The starting design is a nanobody (VHH) of 113 residues, set against a DUF7734 domain-containing protein from Synechococcus elongatus. All structures and binding effects here are computed rather than measured.

Target sequence: MTLPIHQLEQYSLRHRDWVLRVLAEDQGKAVELLVFRGFSSSLTQPTDFDPDVPVLPASATIQSVQRFRSPYNAEQPLAPPQTWADFAAALEAE

Starting nanobody: QVQLVESGGGLVQPGRSLRLSCAASGYDFDDKLLAWYRQAPGKQRELVASIEDESRIVYADSVKGRFTISRDNGKNTVYLQMNSLKPEDTAVYYCNVEHSRYWGQGTQVTVSS

Predicted starting complex, target first:
């Protein structure tokens, strides 16, 4: 089974001018990521994040995904946030 | 190993200028989207300016006409010229490449009388 974050990374390769903002939870802690052109990066306290560790571990739960145009600007989304369930269903339709 | 080093920050009076630099090692900036972000205390990191090539430059509304982003691929460096600085520009400034996880430690800009 492909992890949800890897599915989003593949999706971002098909839409190279989009940045995906991902809200997730890992062990009760909120995590915010940007996914762009096949890669994920953390928005939360990046100076403490070990670059050799996956940005989002398999234990984390993705809560929502929101599309933006590159360059990322939080004030200019392309669409409202979607739950992971709704976003995953949309991925299968493409 | 990729390293990004921001420099050029400082304490200045309103209306003055600073020029920020960000040099990379272990990563070639050529043909990459480069950006400056800033983060004030208690706020989220926000876009200041981005450049992919000379025809694809974006500025935040709050800095248009005052800040200029540029790049020198031969020096693997991106610059931010900041003119007419205001107290609202006080923040730590970070450079970033391709919205990647690679960030430097940032450079502090403080605008105060």
């Amino acid at each position: 089974m492909t992890l949800p974050i890897h599915q989003l990374e593949q999706y971002s390769l098909r839409h190279r001018d989009w940045v995906l903002r991902v809200l997730a939870e890992d062990q009760g802690k909120a995590v915010e990521l940007l996914v762009f052109r096949g890669f994920s990066s953390s928005l939360t306290q990046p100076t403490d994040f070990d670059p050799d560790v996956p940005v989002l571990p398999a234990s984390a739960t993705i809560q929502s995904v929101q599309r933006f145009r590159s360059p990322y600007n939080a004030e200019q989304p392309l669409a409202p946030p979607q739950t992971w369930a709704d976003f995953a269903a949309a991925l299968e339709a493409e | 190993q990729v390293q990004l080093v921001e420099s050029g920050g400082g304490l200045v009076q309103p209306g003055r200028s600073l020029r920020l630099s960000c040099a990379a090692s272990g990563y070639d900036f050529d043909d990459k989207l480069l950006a400056w972000y800033r983060q004030a205390p208690g706020k989220q990191r926000e876009l200041v300016a981005s450049i992919e090539d000379e025809s694809r430059i974006v500025y935040a509304d709050s800095v248009k006409g005052r800040f200029t982003i540029s790049r020198d691929n031969g020096k693997n460096t991106v610059y931010l010229q900041m003119n007419s600085l205001k107290p609202e520009d006080t923040a730590v400034y970070y450079c970033n490449v391709e919205h990647s996880r690679y960030w430097g430690q940032g450079t502090q800009v403080t605008v105060s009388s």

Numbering is sequential along each chain, with no antibody scheme. The binder's CDR3 lies against target Phe36 and Ser41, while its CDR2 and nearby framework cover target Pro71 and Tyr72. Binder Glu52 and Glu98 both form salt bridges with target Arg37. This design is the first lead.

## Candidate 1

With V58T+R101E, predicted binding weakens. Binder Val58 packs on target Pro71 in the lead, while Arg101 rests on target Ser41 and hydrogen bonds to the Pro51 backbone. Glutamate cannot donate that bond, and threonine is less hydrophobic than valine. Either could matter, but no reliable pose emerges.

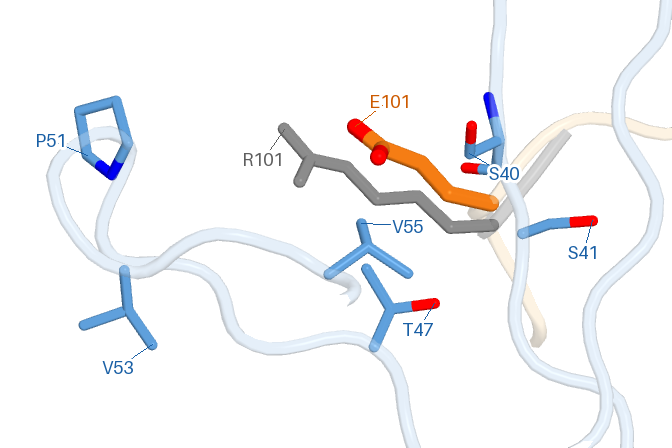
R101E near target Ser41 and Pro51, with the old side chain gray, the new one orange and target residues blue. Here and below, any dashes link polar atoms that lie close in one sampled model; the description keeps to bonds found in a majority of the models.

## Candidate 2

Relative to the current lead, L33E+S50H+E98P+S100K is predicted to bind worse. Binder Leu33 and Ser100 only graze the target, but Ser50 contacts target Pro71, and Glu98 engages target Phe36 and Arg37. Proline removes that salt bridge and constrains CDR3, a plausible cost, though the placement is too uncertain to check.

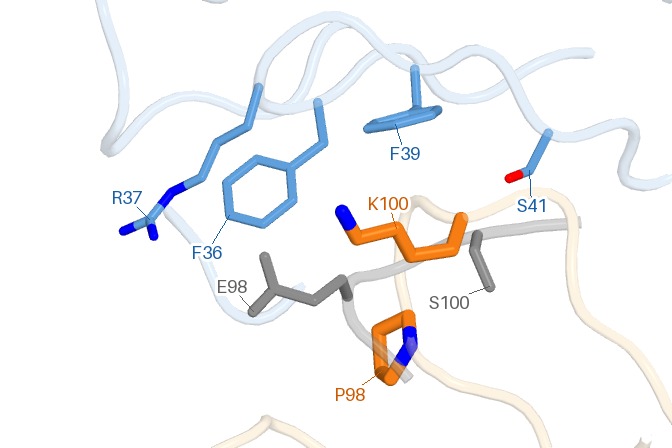
E98P and S100K beside target Phe36, Arg37 and Ser41.

## Candidate 3

Once L33W+E98R is made, the binder is expected to grip more loosely than the current lead. Tryptophan adds bulk where binder Leu33 brushes target Ser70, and arginine puts a positive charge where Glu98 pairs with target Arg37. Repulsion is a reasonable guess, with no dependable pose to confirm it.

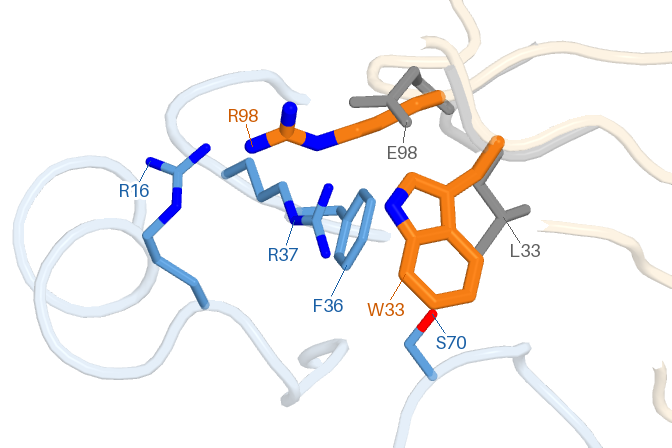
E98R and L33W overlaid on the earlier pose, near target Phe36, Arg37 and Ser70.

## Candidate 4

Here S100N is modeled, and it appears to leave binding about the same. Binder Ser100 skims target Ser41, whereas asparagine packs against it and adds a backbone hydrogen bond. The new bond may only repay the cost of displacing water. The lead keeps serine.

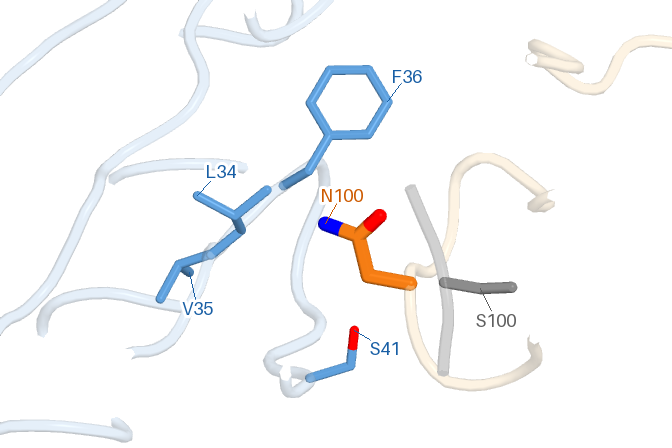
S100N next to target Phe36 and Ser41.

## Candidate 5

With D28N+F29L+V58Y+H99F applied, binding is expected to be reduced. Binder positions 28 and 29 have no lasting target contact, and Val58 sits on target Pro71. Binder His99 packs among target Val19, Phe36, Pro71 and Tyr72 and hydrogen bonds to Ser70. Phenylalanine lacks its polar ring nitrogens, but this combination docks too uncertainly to assign blame.

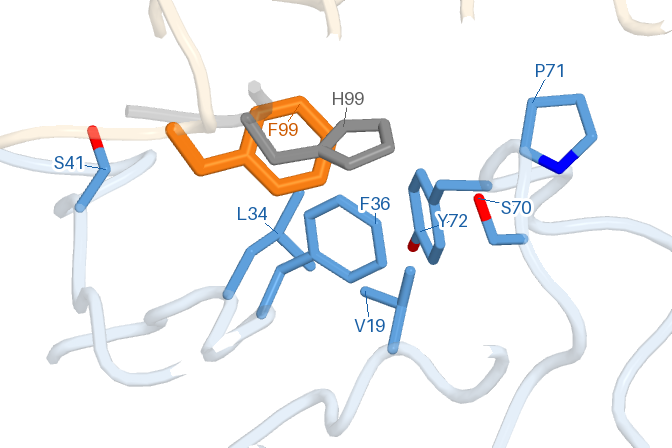
H99F among target Val19, Phe36, Ser70, Pro71 and Tyr72.

## Candidate 6

With S50A+E52I+R56Y+R101Y, computed binding weakens. The mutations remove the salt bridges from binder Glu52 to target Arg37 and from binder Arg56 to target Asp17. They also replace the side chains touching target Pro71 (binder Ser50) and Pro51 (binder Arg101). So much lost polar chemistry may be why no clear pose forms.

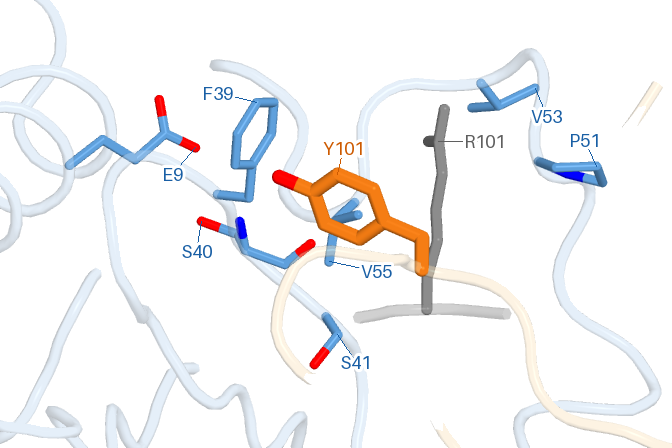
R101Y superimposed on the earlier pose, near target Ser41 and Pro51.

## Candidate 7

Compared with the current lead, S50W+E98Y is expected to bind worse. Tryptophan may crowd target Pro71, where binder Ser50 fits. Tyrosine could in principle pack on target Phe36 as Glu98 does, but it forfeits the charge pairing with target Arg37. The model cannot place this variant with confidence.

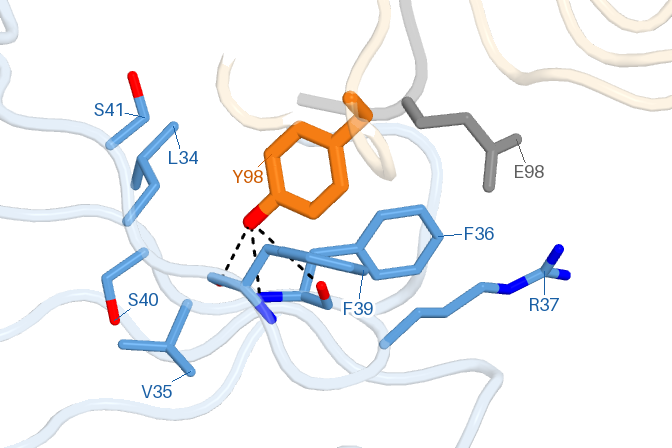
E98Y beside target Phe36, Arg37 and Phe39.

## Candidate 8

Once E98K+H99T is made, the predicted grip is looser than the current lead's. Lysine reverses the charge facing target Arg37, and threonine gives up the ring that binder His99 sets against target Phe36 and Tyr72. Both look costly, though the binding mode is unresolved.

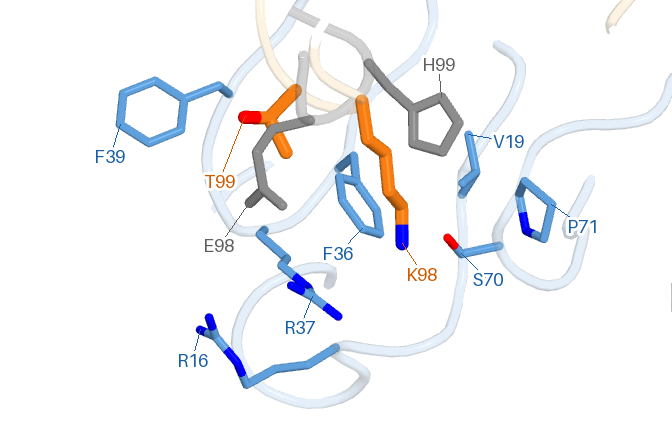
H99T and E98K laid onto the earlier pose, near target Phe36, Arg37 and Pro71.

## Candidate 9

The next model carries L34F+S50E, which appears to enhance predicted binding greatly. Binder Ser50 contacts target Pro71, while Glu50 packs on both Pro71 and Tyr72 and hydrogen bonds to the Tyr72 backbone. Binder position 34 makes no steady target contact before or after, though it might shape CDR1.

The pose also shifts. Binder Leu33 gains target Phe36 and Pro71, and binder Tyr37 gains target Leu43. Binder Leu47 and His99 leave target Pro71, and His99 also leaves target Val19. Neither mutation can take sole credit, and both enter the new lead.

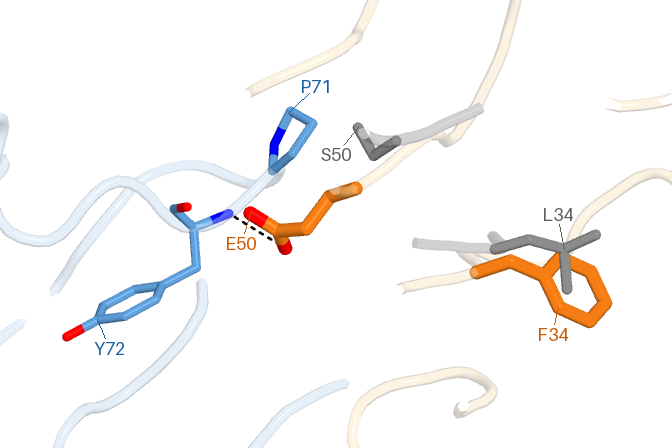
S50E and L34F, with target Pro71 and Tyr72.

## Candidate 10

With V58G applied, binding is predicted to be much enhanced. Binder Val58 packs on target Pro71 and Asn73, whereas glycine scarcely reaches Pro71. Binder Gln44 and Arg45 now pack on target Leu43, and binder Asp61 hydrogen bonds to target Asn73, while some packing on target Pro71 and Phe36 is lost. Removing the side chain may let the framework settle closer. This becomes the lead.

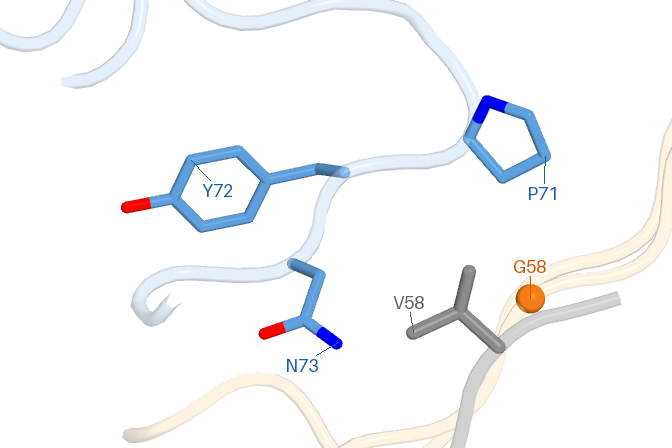
V58G beside target Pro71, Tyr72 and Asn73.

## Candidate 11

With E52D, predicted binding weakens sharply. Binder Glu52 forms a salt bridge with target Arg37, but aspartate holds no steady contact. The charge is the same and the side chain is one carbon shorter, so reach is the likely problem.

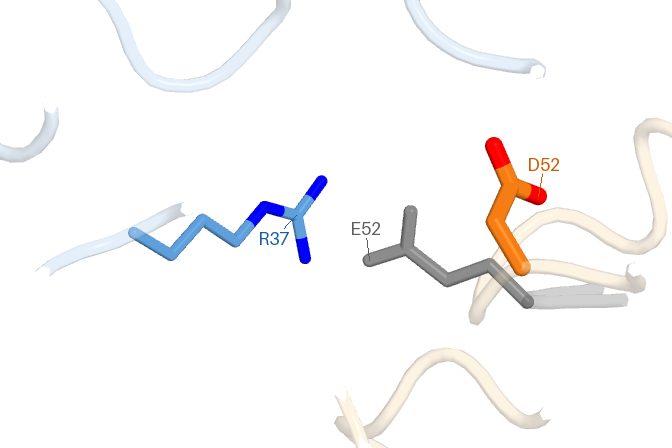
E52D and target Arg37.

## Candidate 12

Relative to the current lead, E52I is predicted to bind worse. Isoleucine loses the salt bridge and only brushes target Arg37 and Ser70, and binder Asp61 loses its bond to target Asn73. Binder Asp31 and Glu98 pick up salt bridges to target Arg37, which may explain why the drop is smaller than with aspartate.

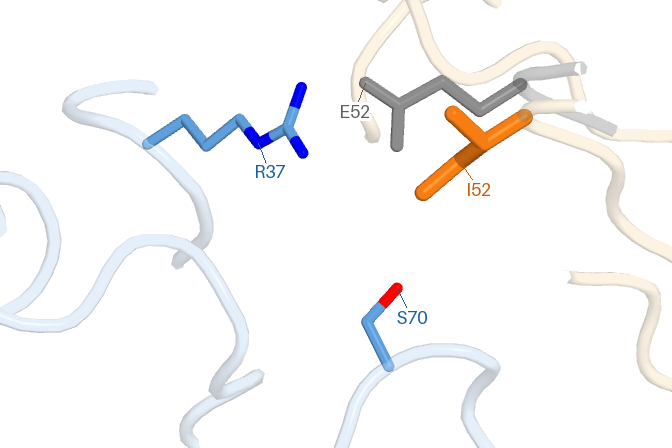
E52I near target Arg37 and Ser70.

## Candidate 13

Once E50Y+E52Q+S100V+Y102F is made, the binder should grip far more loosely than the current lead, by the model's estimate. Binder Glu50 holds target Pro71 and Tyr72, Glu52 pairs with target Arg37, and Ser100 and Tyr102 pack on target Phe39 and Phe49 respectively. No trustworthy pose remains. Losing the Glu52 charge is a suspect, as is the bulk of Tyr50.

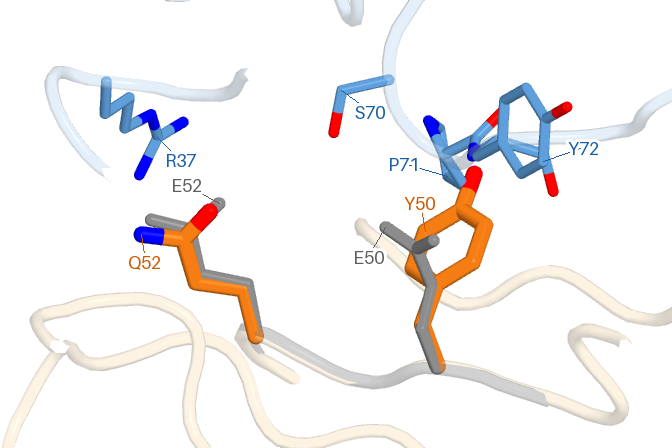
E50Y and E52Q overlaid on the earlier pose, near target Arg37, Pro71 and Tyr72.

## Candidate 14

Modeled alone, H99F appears to impair binding severely. In the current lead, binder His99 packs on target Phe36 and makes a backbone hydrogen bond to target Ser41. Phenylalanine could in principle do both, yet the complex no longer settles convincingly. The contacts do not explain this, though histidine's smaller, polar ring may fit better.

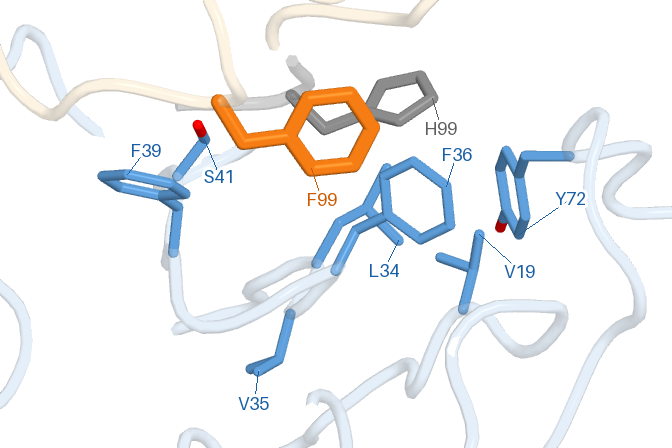
H99F among target Leu34, Phe36 and Ser41.

## Candidate 15

With L33V+E50N+Y59Q+Y102W applied, binding is expected to be enhanced. Binder Val33 keeps leucine's contact with target Phe36, and Asn50 keeps glutamate's packing and hydrogen bond at target Pro71 and Tyr72, so these need no charge. Binder Tyr59 only grazes target Asn73, whereas Gln59 makes a backbone hydrogen bond to it. Binder Trp102 spans target Phe39 and Phe49, where tyrosine packs only on Phe49.

Binder Asp31 also gains a backbone bond to target Arg37, while binder Asp61 loses its bond to target Asn73 and nears the like-charged Glu75. Wider aromatic packing may help, but no mutation is isolated. All four join the lead.

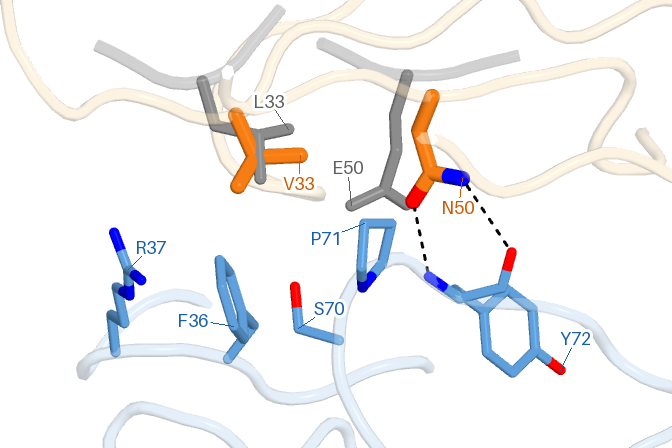
E50N and L33V, with target Phe36, Pro71 and Tyr72.

## Candidate 16

With N50S+S100T, computed binding weakens greatly. Binder Ser50 keeps the hydrogen bond to the target Tyr72 backbone but loses asparagine's packing on Pro71 and Tyr72. Thr100 contacts target Phe39 as serine does, yet binder Glu98 loses that ring, and binder Arg101 trades target Phe49 and Asp50 for Thr47. Either the smaller residue at 50 or a disturbed CDR3 could be responsible.

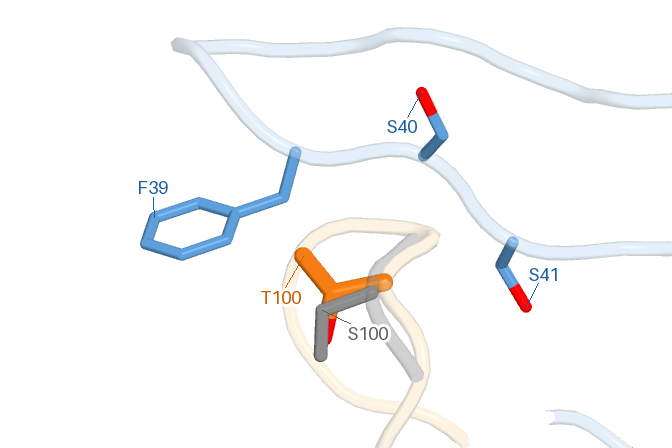
S100T beside target Phe39, Ser40 and Ser41.

## The final design

Candidate 15 is the best overall, with a confidently modeled interface and predicted binding far better than the start. It carries L33V+L34F+S50N+V58G+Y59Q+Y102W.

Final sequence: QVQLVESGGGLVQPGRSLRLSCAASGYDFDDKVFAWYRQAPGKQRELVANIEDESRIGQADSVKGRFTISRDNGKNTVYLQMNSLKPEDTAVYYCNVEHSRWWGQGTQVTVSS

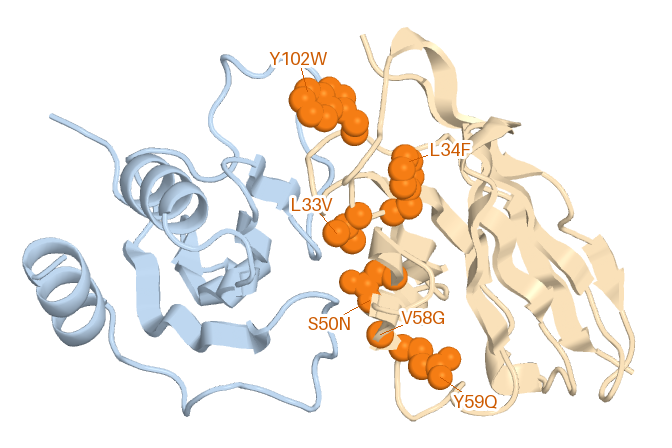
The final complex, with the target pale blue, the binder pale orange and side chains that differ from the start as orange spheres.

## What this target wants

The predictions favor a CDR3 that covers target Phe36, Phe39 and Phe49. That means histidine at binder position 99, a large aromatic at 102 and glutamate at 98, which also pairs with target Arg37. Binder Arg101 suits the neighboring loop, bonding to the backbone of target Asp48, Asp50 and Val53.

In CDR2, they favor glutamate at 52, long enough to reach target Arg37, and glycine at 58, apparently leaving room for the framework to meet target Leu43. Position 50 does best with a medium-sized polar side chain that both packs on target Pro71 and Tyr72 and bonds to the Tyr72 backbone.

The clearest changes to avoid, on these predictions, are shortening Glu52 or making it hydrophobic, and putting phenylalanine at 99. Positive charge at 98 and aromatic rings at 50 also look unfavorable, though they appear only alongside other mutations.